Biochemist: The target is a bacterial carrier domain-containing protein: MTEVSNWLLSWFEQRGPVPGTTLEEKLQINYFESGLIDSMGVIELIAGVEDHFDIRFTERHFQERRFSFIGGLSEIIIQILQGEEGTNGVE

The starting antibody Fv, numbered sequentially along each chain, is: VH: EVKLVESGGGLVKLGGSLKLSCAASGFTSRYEAISWVRQTPEKRLELVAAISLLLGGTYYPDTVKGLFTISRDNAKNTLYLQMSRLKSEDTALYYCTRIGVTGPRYSGMDYWGQGTSVTVSS VL: DIVLTQSTSSLSASLGDRVTITCRASQDISNYLSWYQQRPDGTVKLLIYYASNLQSGVPSRFSGSGSGTDYSLTITNLEQEDIATYFCQQRYSDSDWTFGGGTKLEIK

Backbone model:
């Protein structure tokens, strides 16, 4: 969790300040609805994540509500890296 | 090989509507986006619409928001630009372009079609 | 909106010359700048991305430089085929990608 969450926060912080004073507050951010990135910019996020972690999101992942939250996205990435879901239908 | 072929341009009356098409083939990445860029008679280039191919997210500048709509027919590999309530300032050569991704950012419009001409007259 | 200014709208040079075309941004765009060539027949090609990276298939006599707000495209050993209009474009914004006004290059 922490390594993935920190990488994601660093990715967003390279583009601008991430609101919040604690890790917990930042993990609760919906990065799309809060305007940290827009609908075109989310593709750059996906490309960055898939390249860095050597993973591939499935369509189900994109449809999950938690995908749009920094914490929720971290959870999805970790689950893929552990082989627990999402990867079974794509690979 | 990436190919982009625009069609559907023509003469249209003020306040009218027109639908442009872009036949798009040869894409190899899931991160690609397609855009419509117009060149005015003064030769200025303006992005007027974009759509990501993976998620279908769209962008429109304020000048055309609510008036232009980009859409995709995945079965036909065709992108569309629906233009409504056309004004004289919408007279332009409309290009379809591919936008590639290099690293964490879109790199550029690395393929351009030939353009299709739209003339809005009274 | 990030505004790109190409202060020279038209430029004349001789075959074999070295020319520099400039582009200034209204804010720091962190090298997220591309250069395009539009030939007289209307065909458009990407030349340079990320300020200095040469696009595949573009001759090495083209180069890009700059940082922050000030960027340049340099063409060395000018050839007849280089007659074109050159546009810069910022890609710093997530989606609001704006173009410079263009610089028309002619061979005298």

Structural biologist: Every structure and every change in binding here is computed, and none is confirmed by measurement.

Biochemist: Is this binder improved by VH R105G?

Structural biologist: It appears not; predicted binding worsens. VH Arg105, in CDR-H3, lies against target Arg15 and Glu44 and forms a salt bridge with the latter. Glycine only grazes Glu44. VH Pro104 gains a backbone hydrogen bond to Arg15, but that apparently cannot replace the lost packing and charge pairing.

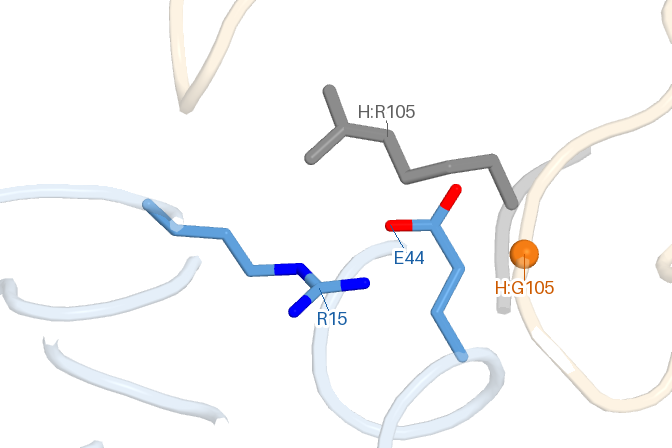
VH R105G beside target Arg15 and Glu44, with the old side chain gray, the new one orange and target residues blue. These views use one predicted model apiece and draw its polar contacts as dashes; the text goes by what most predictions agree on, which may be fewer bonds.

Biochemist: Does VH Y106P weaken the interaction?

Structural biologist: Yes, it is predicted to weaken greatly. VH Tyr106 covers target Met40, Ile43 and Glu44, and hydrogen-bonds with Met40 and Glu44. The proline mutant has no reliable pose. It lacks both the aromatic ring and the backbone NH, and either loss could matter.

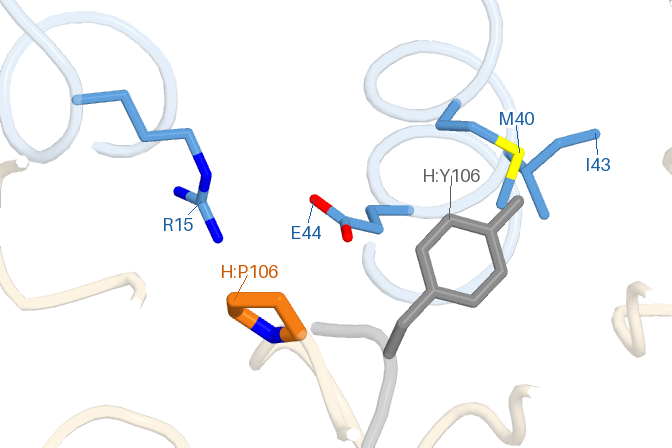
VH Y106P with target Arg15, Met40, Ile43 and Glu44.

Biochemist: Does the VH V101F mutant lose affinity?

Structural biologist: No, it gains predicted affinity and becomes the incumbent. In CDR-H3, valine hardly reaches target Ala47, whereas phenylalanine rests against both Ala47 and Glu44. Alanine's small side chain leaves room on the helix for a ring, which probably outweighs VH Arg30 losing its hydrogen bond to the target's Phe57 backbone.

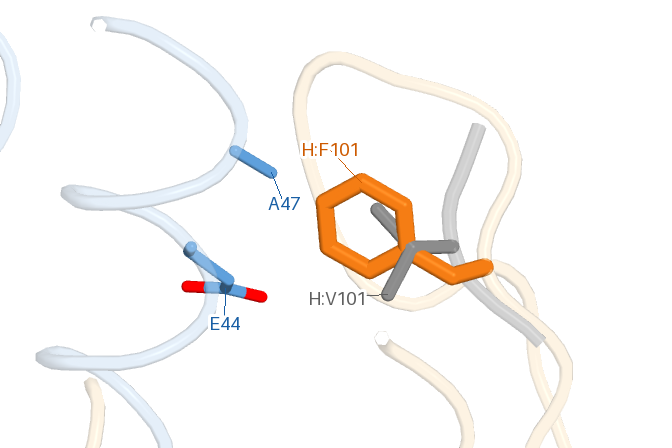
VH V101F with target Glu44 and Ala47.

Biochemist: What is the verdict on VH R30P: tighter, looser or the same?

Structural biologist: Much looser, by prediction. VH Arg30, in CDR-H1, forms a salt bridge with target Glu50 and lies along target Arg56 despite their like charges. Proline yields no trustworthy pose. It removes the charge and may also distort the loop.

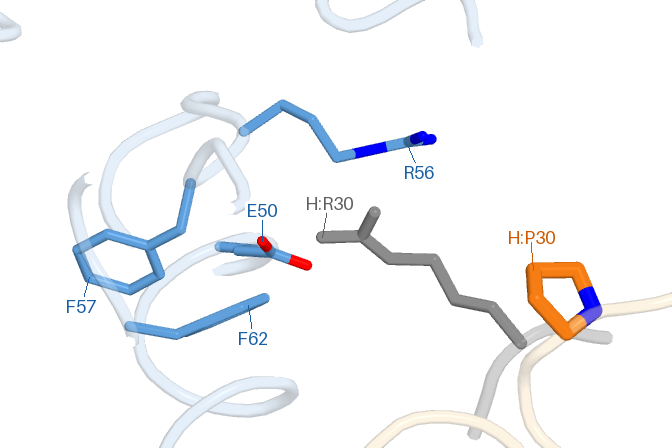
VH R30P laid onto the incumbent's pose, with target Glu50, Arg56, Phe57 and Phe62.

Biochemist: Should I prioritize VH F101Y?

Structural biologist: There is no particular reason to; expected binding is about the same. Tyrosine meets target Glu44 and Ala47 just as phenylalanine does, while VL Asp94 loses a hydrogen bond to the target's Asp38 backbone. The ring seems to be what counts, so VH Phe101 stays.

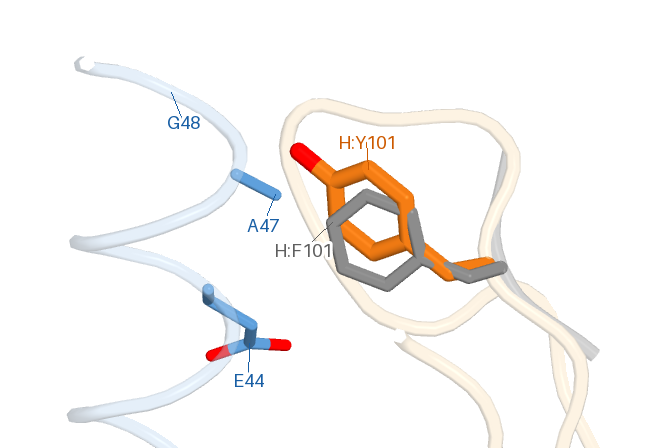
VH F101Y with target Glu44, Ala47 and Gly48.

Biochemist: Is the incumbent improved by VH Y106R?

Structural biologist: It appears not; predicted binding falls sharply. Arginine makes a salt bridge with target Glu44, but gives up tyrosine's packing on target Met40 and Ile43 and brings positive charge near target Arg15. With the proline result, this suggests the position needs to cover that hydrophobic patch.

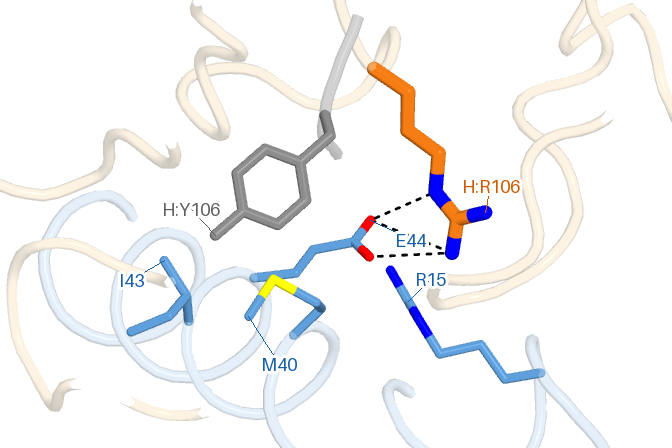
VH Y106R with target Arg15, Met40, Ile43 and Glu44.

Biochemist: Does VH R30W weaken the interaction?

Structural biologist: Yes, severely, in the prediction. Tryptophan cannot reproduce arginine's salt bridge to target Glu50, and no dependable pose emerges. Two very different uncharged replacements fare badly, which points to the charge pair, although arginine's long, flexible shape may also help.

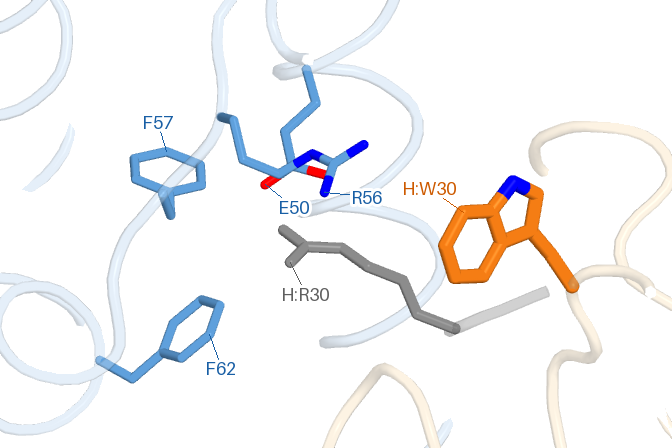
VH R30W laid onto the incumbent's pose, with target Glu50, Arg56, Phe57 and Phe62.

Biochemist: Does the VL R91Y mutant lose affinity?

Structural biologist: Yes, predicted affinity drops. VL Arg91, in CDR-L3, forms salt bridges with both Asp38 and Glu44 of the target, while tyrosine holds no lasting contact. Pairing with those acids seems worth the nearness of target Arg15.

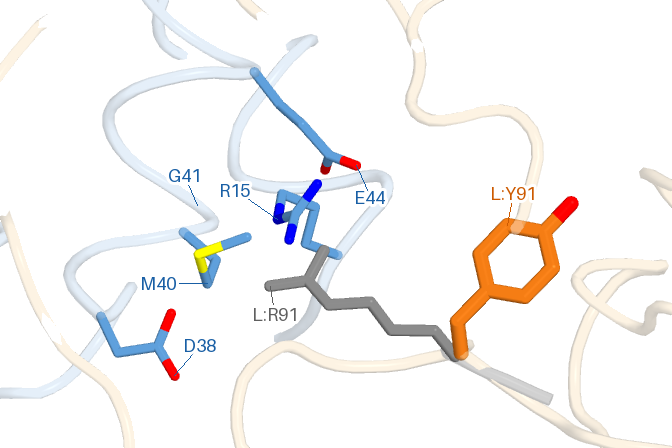
VL R91Y with target Arg15, Asp38, Met40, Gly41 and Glu44.

Biochemist: And VL S93L: tighter, looser or the same?

Structural biologist: Tighter, as modelled, so it is the new incumbent. This CDR-L3 serine has no stable contact, but leucine leans on target Arg15, whose long aliphatic stem can suit a nonpolar partner. VH Tyr59 also picks up target Met40, and VH Arg30 regains its bond to target Phe57, so the benefit may be partly indirect.

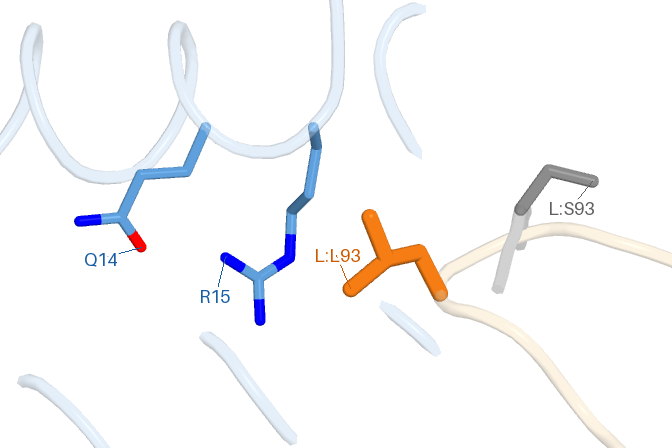
VL S93L with target Gln14 and Arg15.

Biochemist: Should I prioritize VH G57P?

Structural biologist: No, deprioritize it; predicted binding falls. This CDR-H2 glycine just brushes target Ser39 and Met40, and proline makes no consistent contact. VH Thr58 trades its backbone hydrogen bond to Ser39 for packing, while VH Leu54 and Leu55 lose target Ile43 and Ile46, respectively. Proline's rigidity probably reshapes the loop.

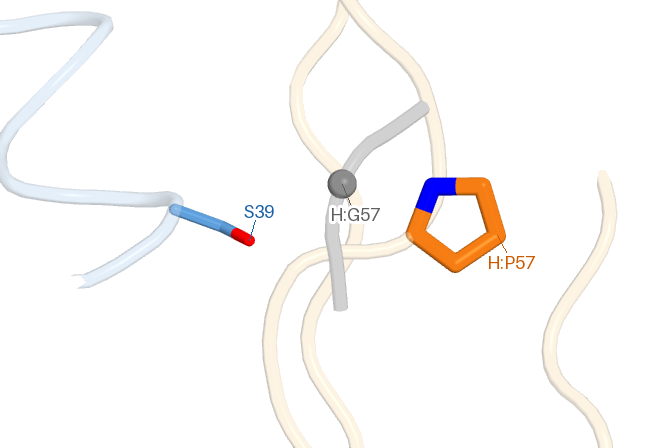
VH G57P with target Ser39.

Biochemist: Is the incumbent improved by VH S52V?

Structural biologist: It appears not; computed binding is weaker. VH Ser52, in CDR-H2, sits against target Ile43. Valine keeps that contact and adds target Met40, but VH Leu55 comes away from target Ile43 and Ile46. The branched side chain may crowd the loop.

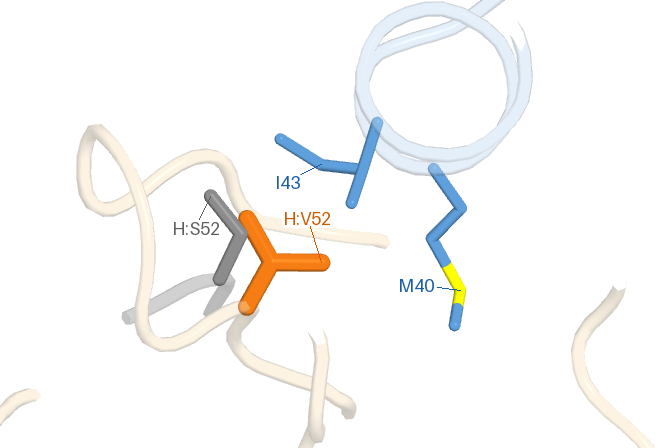
VH S52V with target Met40 and Ile43.

Biochemist: Does VH G57L weaken the interaction?

Structural biologist: No, the interaction is predicted to tighten, and this mutant takes over as incumbent. Where glycine offers almost nothing, leucine nestles against target Ser39, Val42 and Ile43. It plausibly buries this largely nonpolar helix surface without proline's backbone constraint. VH Leu55 again loses target Ile43 and Ile46, so that loss alone does not decide an outcome.

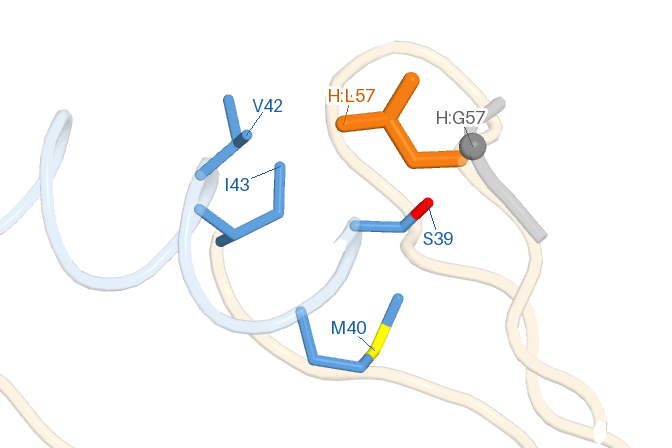
VH G57L with target Ser39, Met40, Val42 and Ile43.

Biochemist: Does the VH L54Q mutant lose affinity?

Structural biologist: Yes, the predicted loss is large. VH Leu54 fits against a hydrophobic cluster of target Ile43, Ile46 and Phe62. Glutamine keeps no firm contact, presumably because its polar amide suits that surface poorly. VH Leu55 returns to Ile43, but that is apparently no substitute.

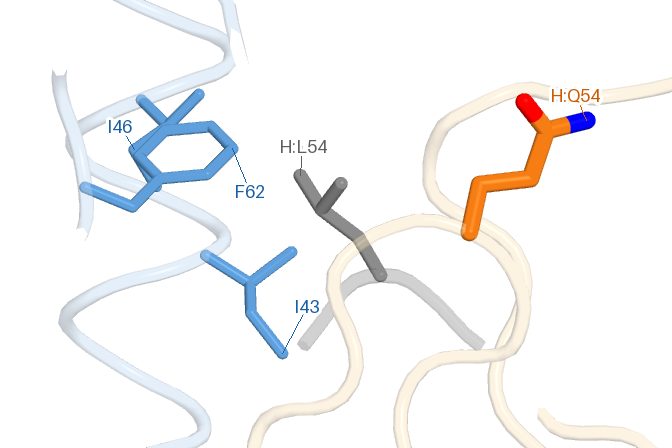
VH L54Q with target Ile43, Ile46 and Phe62.

Biochemist: What is the verdict on VH L55P?

Structural biologist: Far looser, according to the prediction. Leucine here touches target Phe62, and proline touches both Phe62 and Ile46, so the local contacts do not explain the drop. Strain in CDR-H2 is one possibility, and VH Tyr31 also slips off target Ile43.

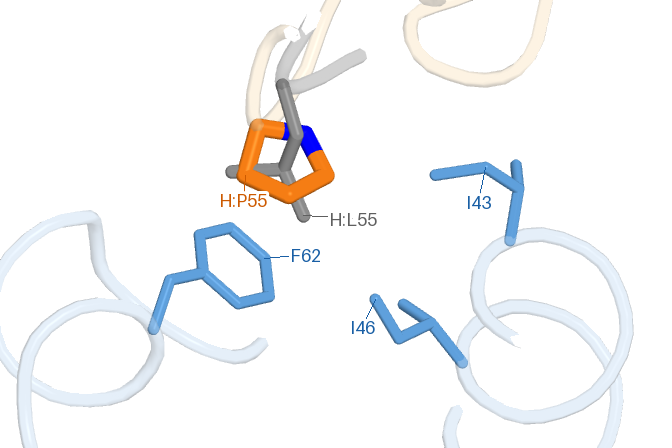
VH L55P with target Ile43, Ile46 and Phe62.

Biochemist: Should I prioritize VH P104G?

Structural biologist: Not especially; predicted binding is essentially unchanged, and the incumbent stands. This CDR-H3 proline only skims target Glu44 and Gly48, and glycine skims Glu44. VH Arg105 loses its salt bridge to Glu44 while VL Asp94 gains one to target Arg15, and the two may offset each other.

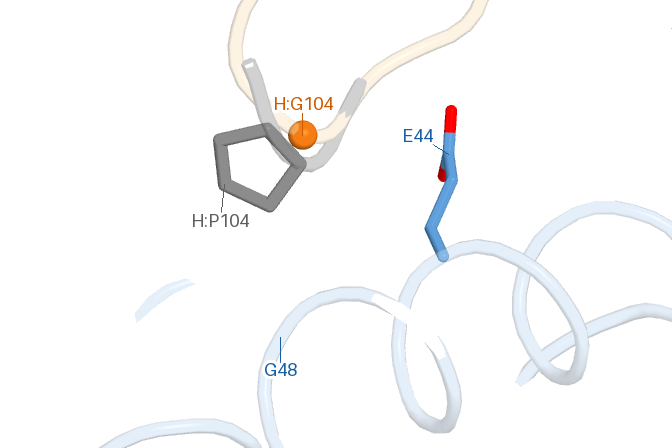
VH P104G with target Glu44 and Gly48.

Biochemist: Is the incumbent improved by VH S52G?

Structural biologist: It appears not; modelled binding declines. Glycine gives up serine's contact with target Ile43, and VH Leu57 loses Ile43 too, though VH Leu55 gains it. Since valine also does worse, the position seems to want a small side chain, with serine's hydroxyl perhaps contributing.

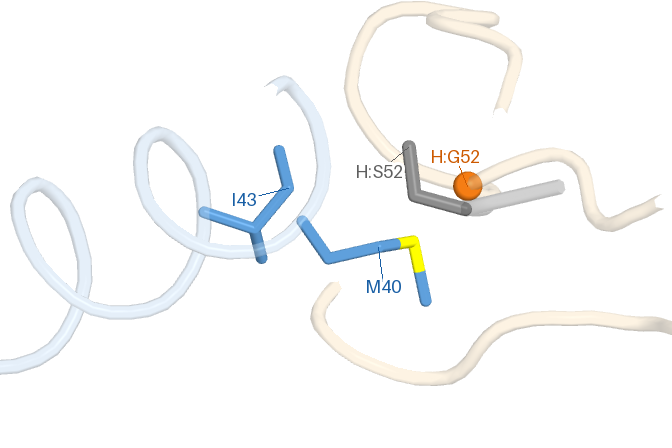
VH S52G with target Met40 and Ile43.

Biochemist: Does VH L55V weaken the interaction?

Structural biologist: Yes, it is expected to weaken it. Valine still reaches target Phe62, as leucine does, but VH Leu54 and Leu57 both lose target Ile43. Together with the proline result, this suggests leucine helps hold the loop in shape.

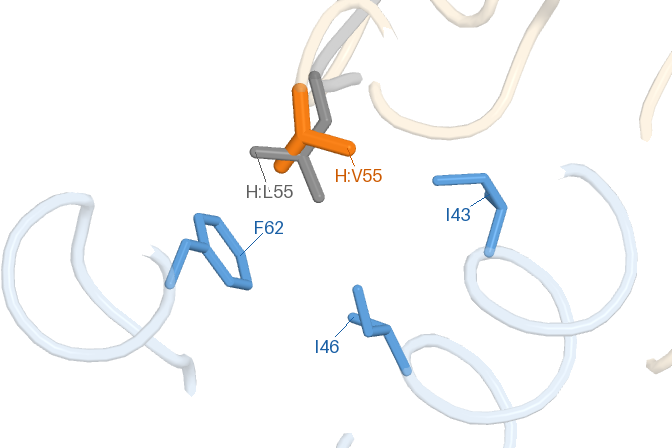
VH L55V with target Ile43, Ile46 and Phe62.

Biochemist: Which design comes out best overall?

Structural biologist: The one carrying VH V101F, VH G57L and VL S93L. It is predicted to bind far better than the start, with a confidently modelled interface.

Its sequence is: VH: EVKLVESGGGLVKLGGSLKLSCAASGFTSRYEAISWVRQTPEKRLELVAAISLLLGLTYYPDTVKGLFTISRDNAKNTLYLQMSRLKSEDTALYYCTRIGFTGPRYSGMDYWGQGTSVTVSS VL: DIVLTQSTSSLSASLGDRVTITCRASQDISNYLSWYQQRPDGTVKLLIYYASNLQSGVPSRFSGSGSGTDYSLTITNLEQEDIATYFCQQRYLDSDWTFGGGTKLEIK

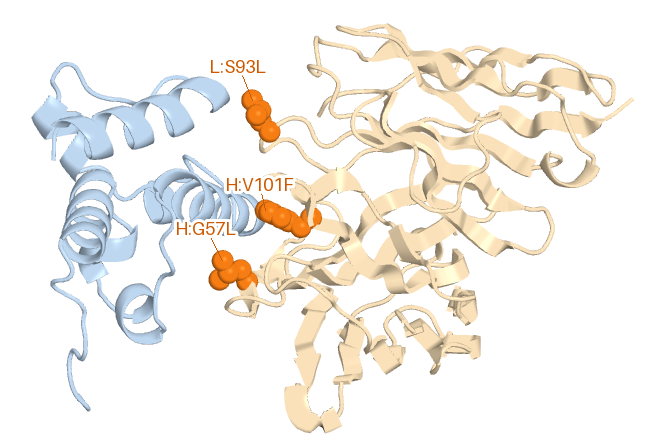
The whole final complex, with the target pale blue, the binder pale orange and the side chains that differ from the start as orange spheres.

Biochemist: What does this target want from a binder?

Structural biologist: The predictions favor nonpolar cover for the target's Met40, Val42, Ile43, Ile46, Ala47 and Phe62. That means leucines at VH 54, 55 and 57, tyrosine at VH 106, phenylalanine or tyrosine at VH 101, and a small serine at VH 52.

Around that patch, they favor arginines facing the target's acids: VH Arg30 at Glu50, VH Arg105 at Glu44, and VL Arg91 at Asp38 and Glu44. Leucine at VL 93 adds packing against target Arg15. All three gains come from larger hydrophobic side chains at positions that make little or no contact beforehand.

The predictions argue against removing those arginines, putting glutamine at VH 54 or arginine at VH 106, changing the size of VH Ser52, shortening VH Leu55, and introducing proline at VH 30, 55, 57 or 106.